Researcher: The target is an HTH LytTR-type domain-containing protein from Bacteroidia: MSTYNIYVPTEKGKMKIDCSQILYIESSLQFTRITFVNNENLELLLTMSETEHLLFNQGFFRFNNKYLVNLKYVEVVFPSDASKVVLENGKEIFVNHNKKEELFESLRQVYDLQELA

The starting design is a nanobody: QVQLVESGGGLVQAGGSLRLSCAASGRTFSTLNMGWFRQAPGKERDIVAAINGRSGRTYYADSVKGRFTISRDNAKNTVYLQMNSLKPEDTAVYYCNASGGGFFADLTYGSWGQGTQVTVSS

Predicted structure:
Amino acid sequence: MSTYNIYVPTEKGKMKIDCSQILYIESSLQFTRITFVNNENLELLLTMSETEHLLFNQGFFRFNNKYLVNLKYVEVVFPSDASKVVLENGKEIFVNHNKKEELFESLRQVYDLQELA
Amino acid sequence: QVQLVESGGGLVQAGGSLRLSCAASGRTFSTLNMGWFRQAPGKERDIVAAINGRSGRTYYADSVKGRFTISRDNAKNTVYLQMNSLKPEDTAVYYCNASGGGFFADLTYGSWGQGTQVTVSS
Repeated sequence: MSTYNIYVPTEKGKMKIDCSQILYIESSLQFTRITFVNNENLELLLTMSETEHLLFNQGFFRFNNKYLVNLKYVEVVFPSDASKVVLENGKEIFVNHNKKEELFESLRQVYDLQELA
Repeated sequence: QVQLVESGGGLVQAGGSLRLSCAASGRTFSTLNMGWFRQAPGKERDIVAAINGRSGRTYYADSVKGRFTISRDNAKNTVYLQMNSLKPEDTAVYYCNASGGGFFADLTYGSWGQGTQVTVSS
């Protein structure tokens, strides 16, 4: 898989971000924030919806109103607890009930691509 | 690409212990996520324990927490499941799984071993 970069507005100006380094994005009323795989953070001058649009087709999945997650870094999904996933850094994120089937389909796609590569 | 062979199963009395081994052949063992699944007759295959290849972080099903321990020996290309305080409900065929992605209970992904029978008598 080739490197994919996005350019995002921040308080320090426009920044170039390697999407492969994004672990997840968190949104609240006050911020939209990237957490990187090295555990550093970056706050964006974007809404979650705008951020999701920029990351379209890059293997990200919207779990709920709060989290957009890079599926590459999902470590554990339990069938009996399909409402919860665990990321490489140990973070647990719950998926909306109505998105569980879509999540599994997206995970299958990511897994198949890795096996073929 | 990766071939997996489970061993160490058998018949044991309740309260007893067994240690399962899964020997991997192939490259990049140290980066693979490894897991143990089990399947009782008439039931779905379900995850028991997993270990992340890069971080070494471990995960356990609630039904086995505190009783089972997953570990790996990269020099021997082997992952282990130490099973203590065994109960009759632990009776199943145990399967080893290896993958390069997340641990997903979809039986169509990753590499699987042939399985090893564990039978716990009361």

How does it sit on the target?

Modeller: It has no reliable placement. All structures and outcomes here are computed predictions, untested by experiment. Numbering runs sequentially along each chain, without an antibody scheme.

Researcher: True or false: mutating the binder with Y59R in CDR2 and F103L in CDR3 weakens binding.

Modeller: False, predicted binding is stronger. Binder Arg59 forms a salt bridge with target Glu75 and lies against Val76, Phe78 and Val86, a patch suited to its charged tip and aliphatic stem. Binder Leu103 makes backbone-to-backbone hydrogen bonds with target strand residues Glu75 and Val77. This trial cannot separate the two mutations, and both enter the current lead.

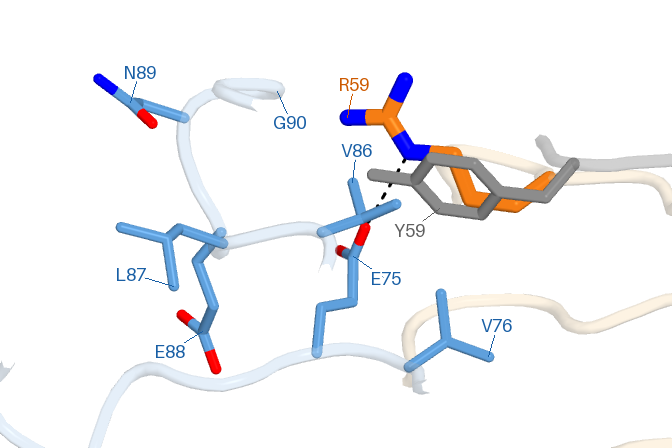
Y59R near target Glu75, Val76 and Val86, with the old side chain gray, the new one orange and target residues blue. Only one of the repeated predictions is pictured each time, with dashes for its possible hydrogen bonds; some don't hold up in repeat predictions, and the text doesn't count them.

Researcher: Is binding preserved with N52R in CDR2 and D106F in CDR3?

Modeller: No, it is predicted to fall sharply. Binder Asn52 hydrogen-bonds to target Glu75, and binder Asp106 pairs with target Arg108. Bulkier replacements may disrupt both polar contacts, but the variant has no dependable pose to inspect.

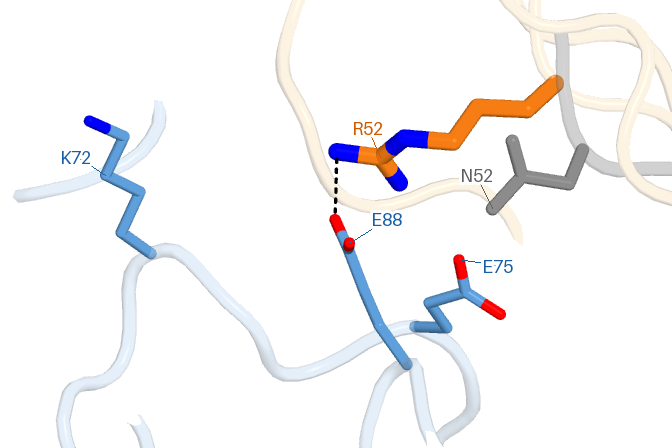
N52R beside target Lys72, Glu75 and Glu88.

Researcher: Should G102F with L103I, both in CDR3, bind worse than the current lead?

Modeller: Yes, it is expected to bind worse. Binder Gly102 only grazes the target, whereas Phe102 presses against target Val74, Glu75, Leu107 and Tyr111. Binder Ile103 keeps the backbone bonds, but binder Phe104 loses target Leu107, so the added bulk may unsettle neighbouring packing.

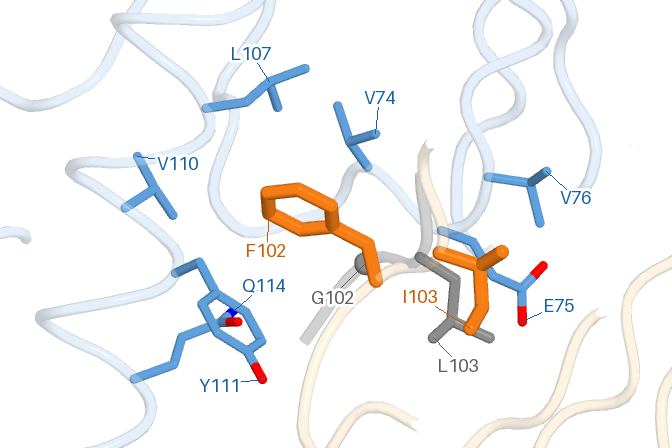
G102F and L103I with target Val74, Glu75, Leu107 and Tyr111.

Researcher: Identify the impact of R59Y with A98L in CDR3.

Modeller: Computed binding strength decreases, and the placement becomes uncertain. Binder Ala98 has no lasting target contact to lose, while tyrosine at 59 cannot reproduce arginine's salt bridge to target Glu75, a plausible cause.

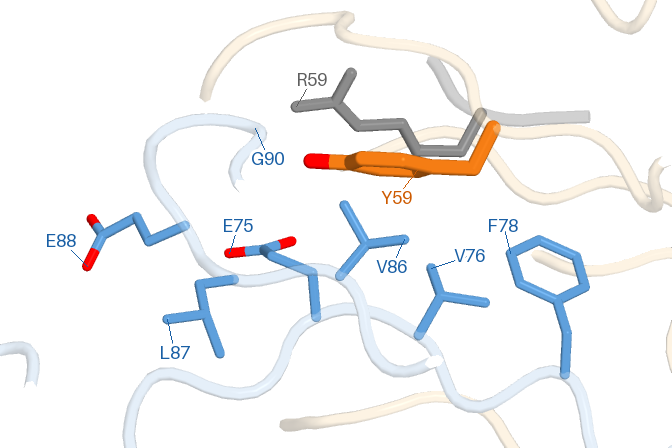
R59Y near target Glu75, Val76 and Phe78.

Researcher: What happens if we go with D106S and Y109E in CDR3?

Modeller: Predicted binding is roughly unchanged, so the current lead stays. Binder Ser106 trades the salt bridge with target Arg108 for a backbone hydrogen bond and touches target Phe104. Binder Glu109 loses tyrosine's faint contact with target Asp112. New contacts may compensate, including a salt bridge from binder Asp62 to target Lys84.

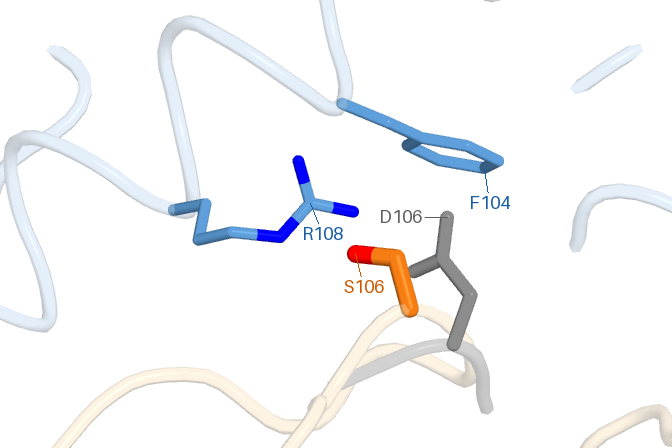
D106S with target Phe104 and Arg108.

Researcher: How does R59Y with D106S alter recognition of the target?

Modeller: Modelled recognition worsens, leaving no trustworthy pose. The replaced residues' salt bridges to target Glu75 and Arg108 are no longer possible. Since the previous trial tolerates D106S, suspicion falls on R59Y.

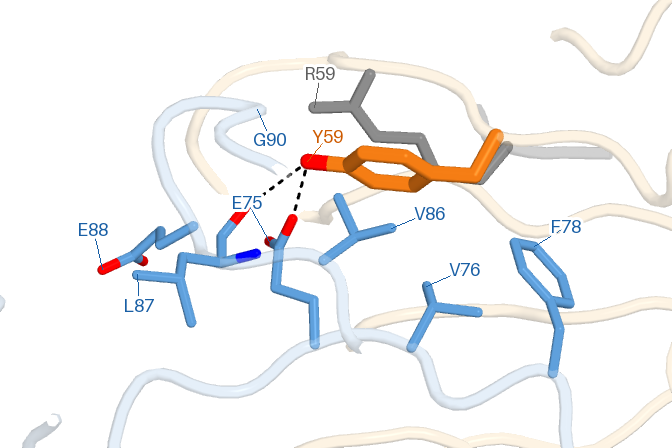
R59Y beside target Glu75, Phe78 and Val86.

Researcher: True or false: R59Y with Y109E makes a weaker binder.

Modeller: True, it is predicted to be weaker, again without a clear placement. Binder Tyr109 offers little contact, and all three trials restoring Tyr59 fare worse, suggesting that Arg59 helps anchor the binder.

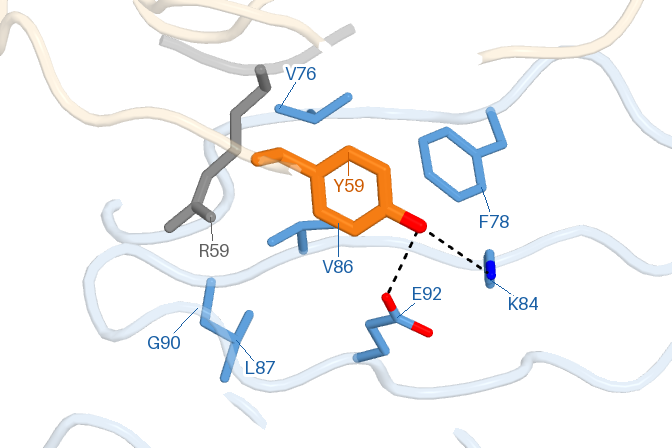
R59Y among target Val76, Phe78, Lys84 and Val86.

Researcher: Is binding preserved with F104Y and A105G in CDR3?

Modeller: Yes, essentially preserved in the prediction, and neither is carried forward. Binder Tyr104 keeps phenylalanine's contacts with target Val77, Leu107 and Tyr111 and adds Val74, so either ring seems to fit. Binder Gly105 loses a slight touch on target Pro79. Elsewhere, binder Asp62 gains a salt bridge while binder Asp106 loses one.

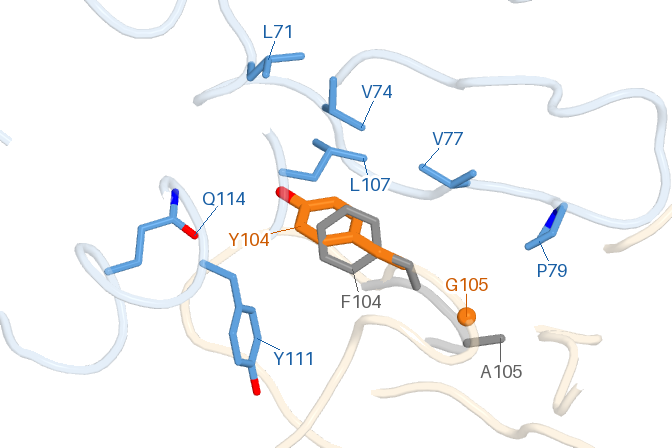
F104Y and A105G with target Val77, Pro79, Leu107 and Tyr111.

Researcher: Should R57K in CDR2 with F104T bind worse than the current lead?

Modeller: Yes, far worse by prediction, with no settled pose. Binder Arg57 pairs with target Glu75 and hydrogen-bonds to the Glu88 backbone, and lysine at least keeps its charge. Threonine cannot cover the hydrophobic patch under binder Phe104, which seems the likelier problem.

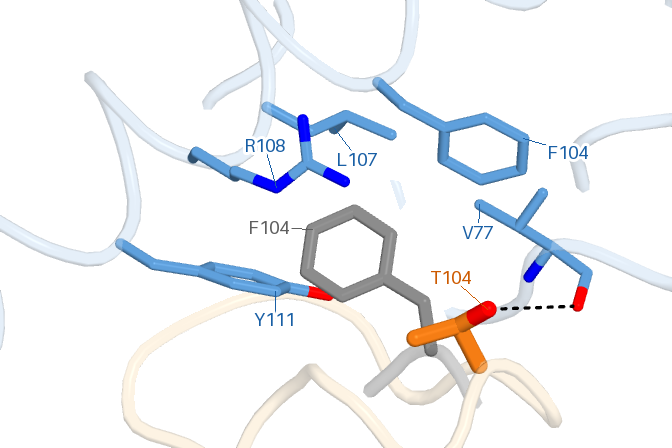
F104T facing target Val77, Leu107 and Tyr111.

Researcher: Identify the impact of N52K and A105F.

Modeller: Predicted binding strength drops steeply. A long lysine replaces the binder's compact hydrogen-bond partner for target Glu75, and a large ring replaces an alanine that just brushes target Pro79. Either could crowd the interface, but the pose is too uncertain to tell.

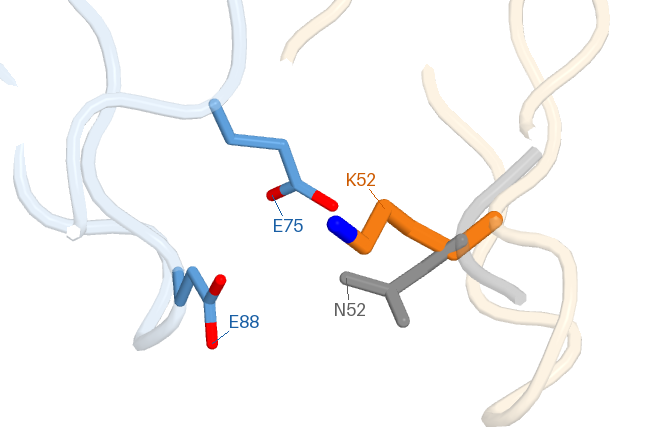
N52K near target Glu75 and Glu88.

Researcher: What happens with R57M and Y109H?

Modeller: Computed binding hardly moves, and the current lead stays. Binder Met57 gives up arginine's bonds to target Glu75 and Glu88. Binder His109 settles against target Tyr111 as binder Phe104 leaves it, and binder Asp62 engages target Asp81 and Lys84. The binder's Arg57 therefore looks replaceable.

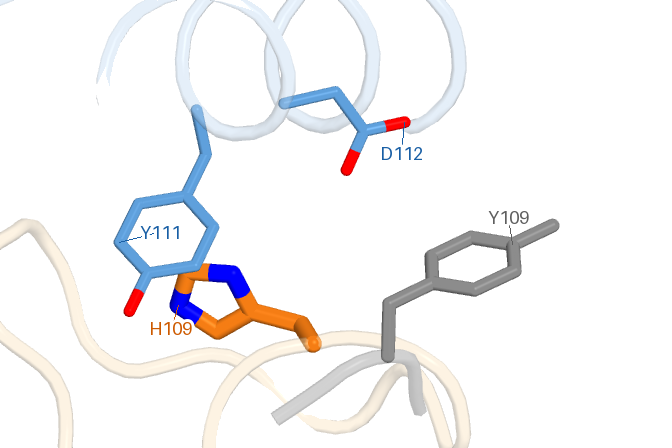
Y109H beside target Tyr111 and Asp112.

Researcher: How do N52W and Y109I alter recognition?

Modeller: Predicted recognition worsens, and no reliable pose emerges. Binder position 109 tolerates other substitutions, so the likelier cause is tryptophan fitting poorly where binder Asn52 bonds to target Glu75.

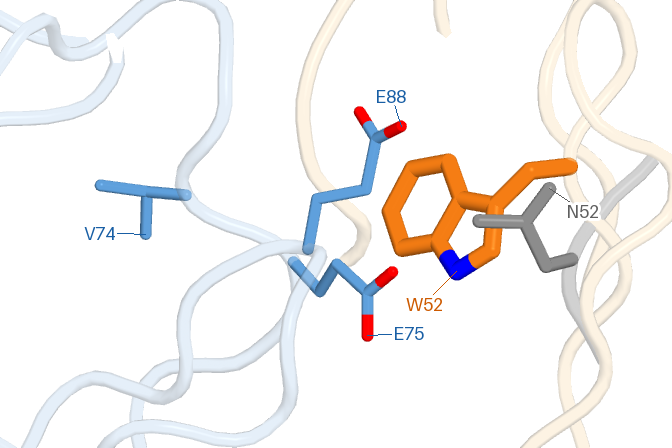
N52W with target Val74, Glu75 and Glu88.

Researcher: True or false: R59K with Y109D weakens binding.

Modeller: False; predicted binding barely changes, and neither is kept. The pose does shift. Binder Lys59 still rests on target Phe78 and Val86 but pairs with Glu92 instead of Glu75, while binder Asp109 makes no lasting contact. A long, positive side chain seems to suit position 59.

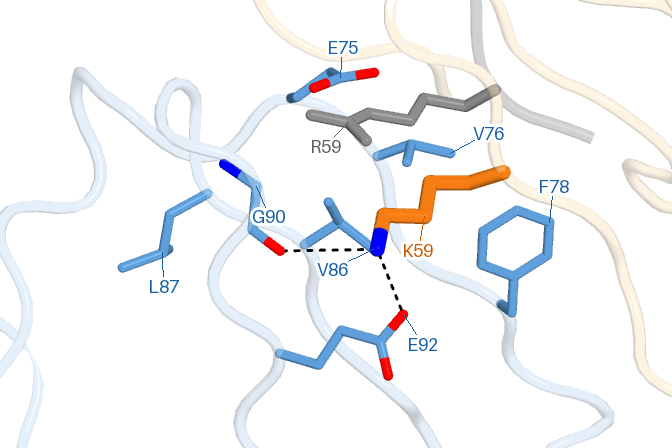
R59K among target Glu75, Phe78, Val86 and Glu92.

Researcher: Is binding preserved with G102S and D106R?

Modeller: Preserved and improved in the prediction, making this the current lead. Unlike glycine, binder Ser102 nestles against target Val74 and hydrogen-bonds to its backbone. Binder Arg106 forms a salt bridge with target Glu101, replacing aspartate's with Arg108, and lies on target Phe104. That helix offers both charges, which may explain why reversal is possible. Binder Asp62 and Leu107 also gain contacts, and neither mutation earns sole credit.

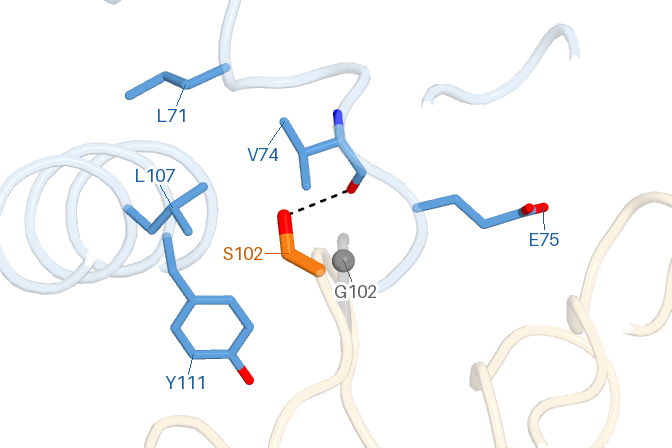
G102S near target Val74, Glu75 and Tyr111.

Researcher: Should R57N with Y109Q bind worse than the current lead?

Modeller: No, it is expected to bind better, and both are carried forward. Binder Asn57 only skims target Glu88, losing arginine's bonds, and binder Gln109 loses a faint touch on target Tyr111. Binder Leu107 newly meets target Leu107, but the contacts do not clearly explain the gain.

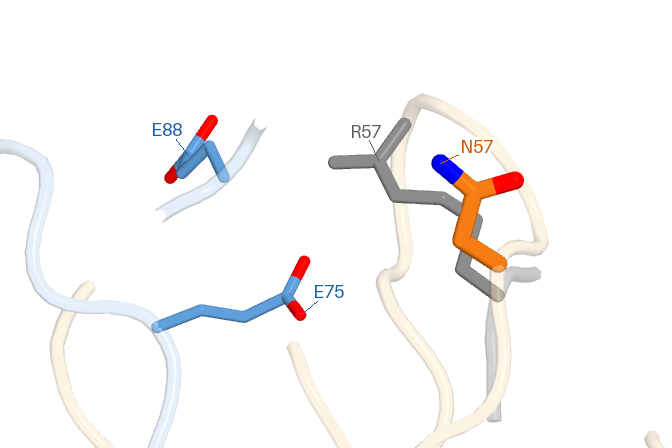
R57N beside target Glu75 and Glu88.

Researcher: Identify the impact of F104Y with A105S.

Modeller: Modelled binding strength increases, and this becomes the current lead. Binder Tyr104 keeps the ring's contacts with target Val77, Pro79, Phe104 and Leu107, while position 105 stays uninvolved. Binder Leu107 gains target Phe104, and binder Gln109 gains target Tyr111. F104Y is neutral in its earlier pairing, so the benefit may depend on Ser105 or the intervening mutations.

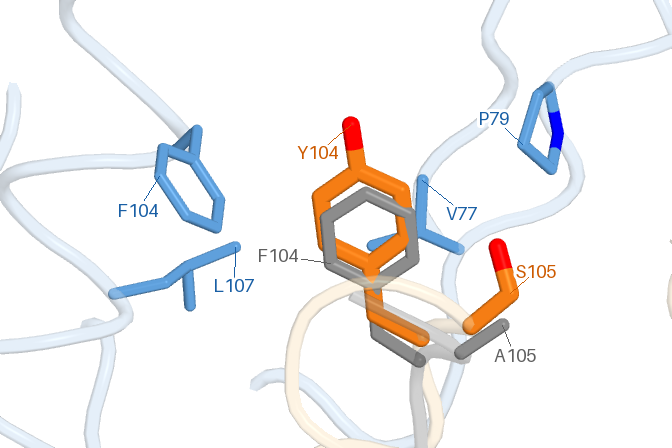
F104Y and A105S with target Val77, Pro79, Phe104 and Leu107.

Researcher: Which design is best overall?

Modeller: That last one, carrying R57N, Y59R, G102S, F103L, F104Y, A105S, D106R and Y109Q. It is predicted to bind far better than the start, with moderate confidence in its interface: QVQLVESGGGLVQAGGSLRLSCAASGRTFSTLNMGWFRQAPGKERDIVAAINGRSGNTRYADSVKGRFTISRDNAKNTVYLQMNSLKPEDTAVYYCNASGGSLYSRLTQGSWGQGTQVTVSS

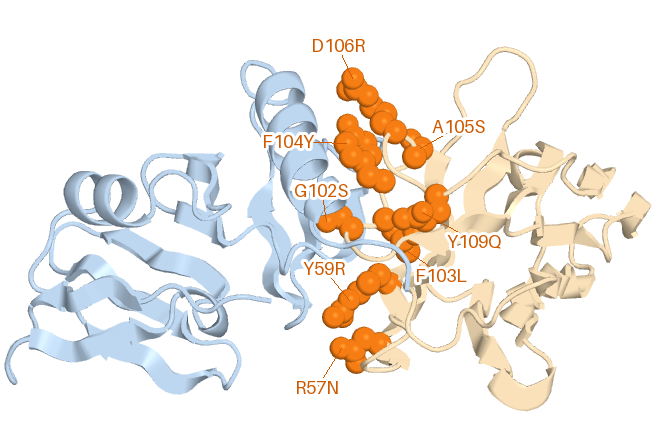
The final complex, with the target pale blue, the binder pale orange and side chains differing from the start as orange spheres.

Researcher: What does this target want from a binder?

Modeller: The predictions favor gripping the target strand from Glu75 to Phe78 together with the nearby helix. On the binder, that means a long, positive side chain at 59, a compact asparagine at 52, backbone pairing at 103 and an aromatic ring at 104. They also favor a small hydrogen-bonding serine at 102 combined with arginine at 106, while 57 and 109 are more permissive.

They disfavor tyrosine at 59, threonine at 104 and bulky residues at 52, and possibly phenylalanine at 102, 105 or 106. Because the mutations come in pairs, each single-position preference remains an inference.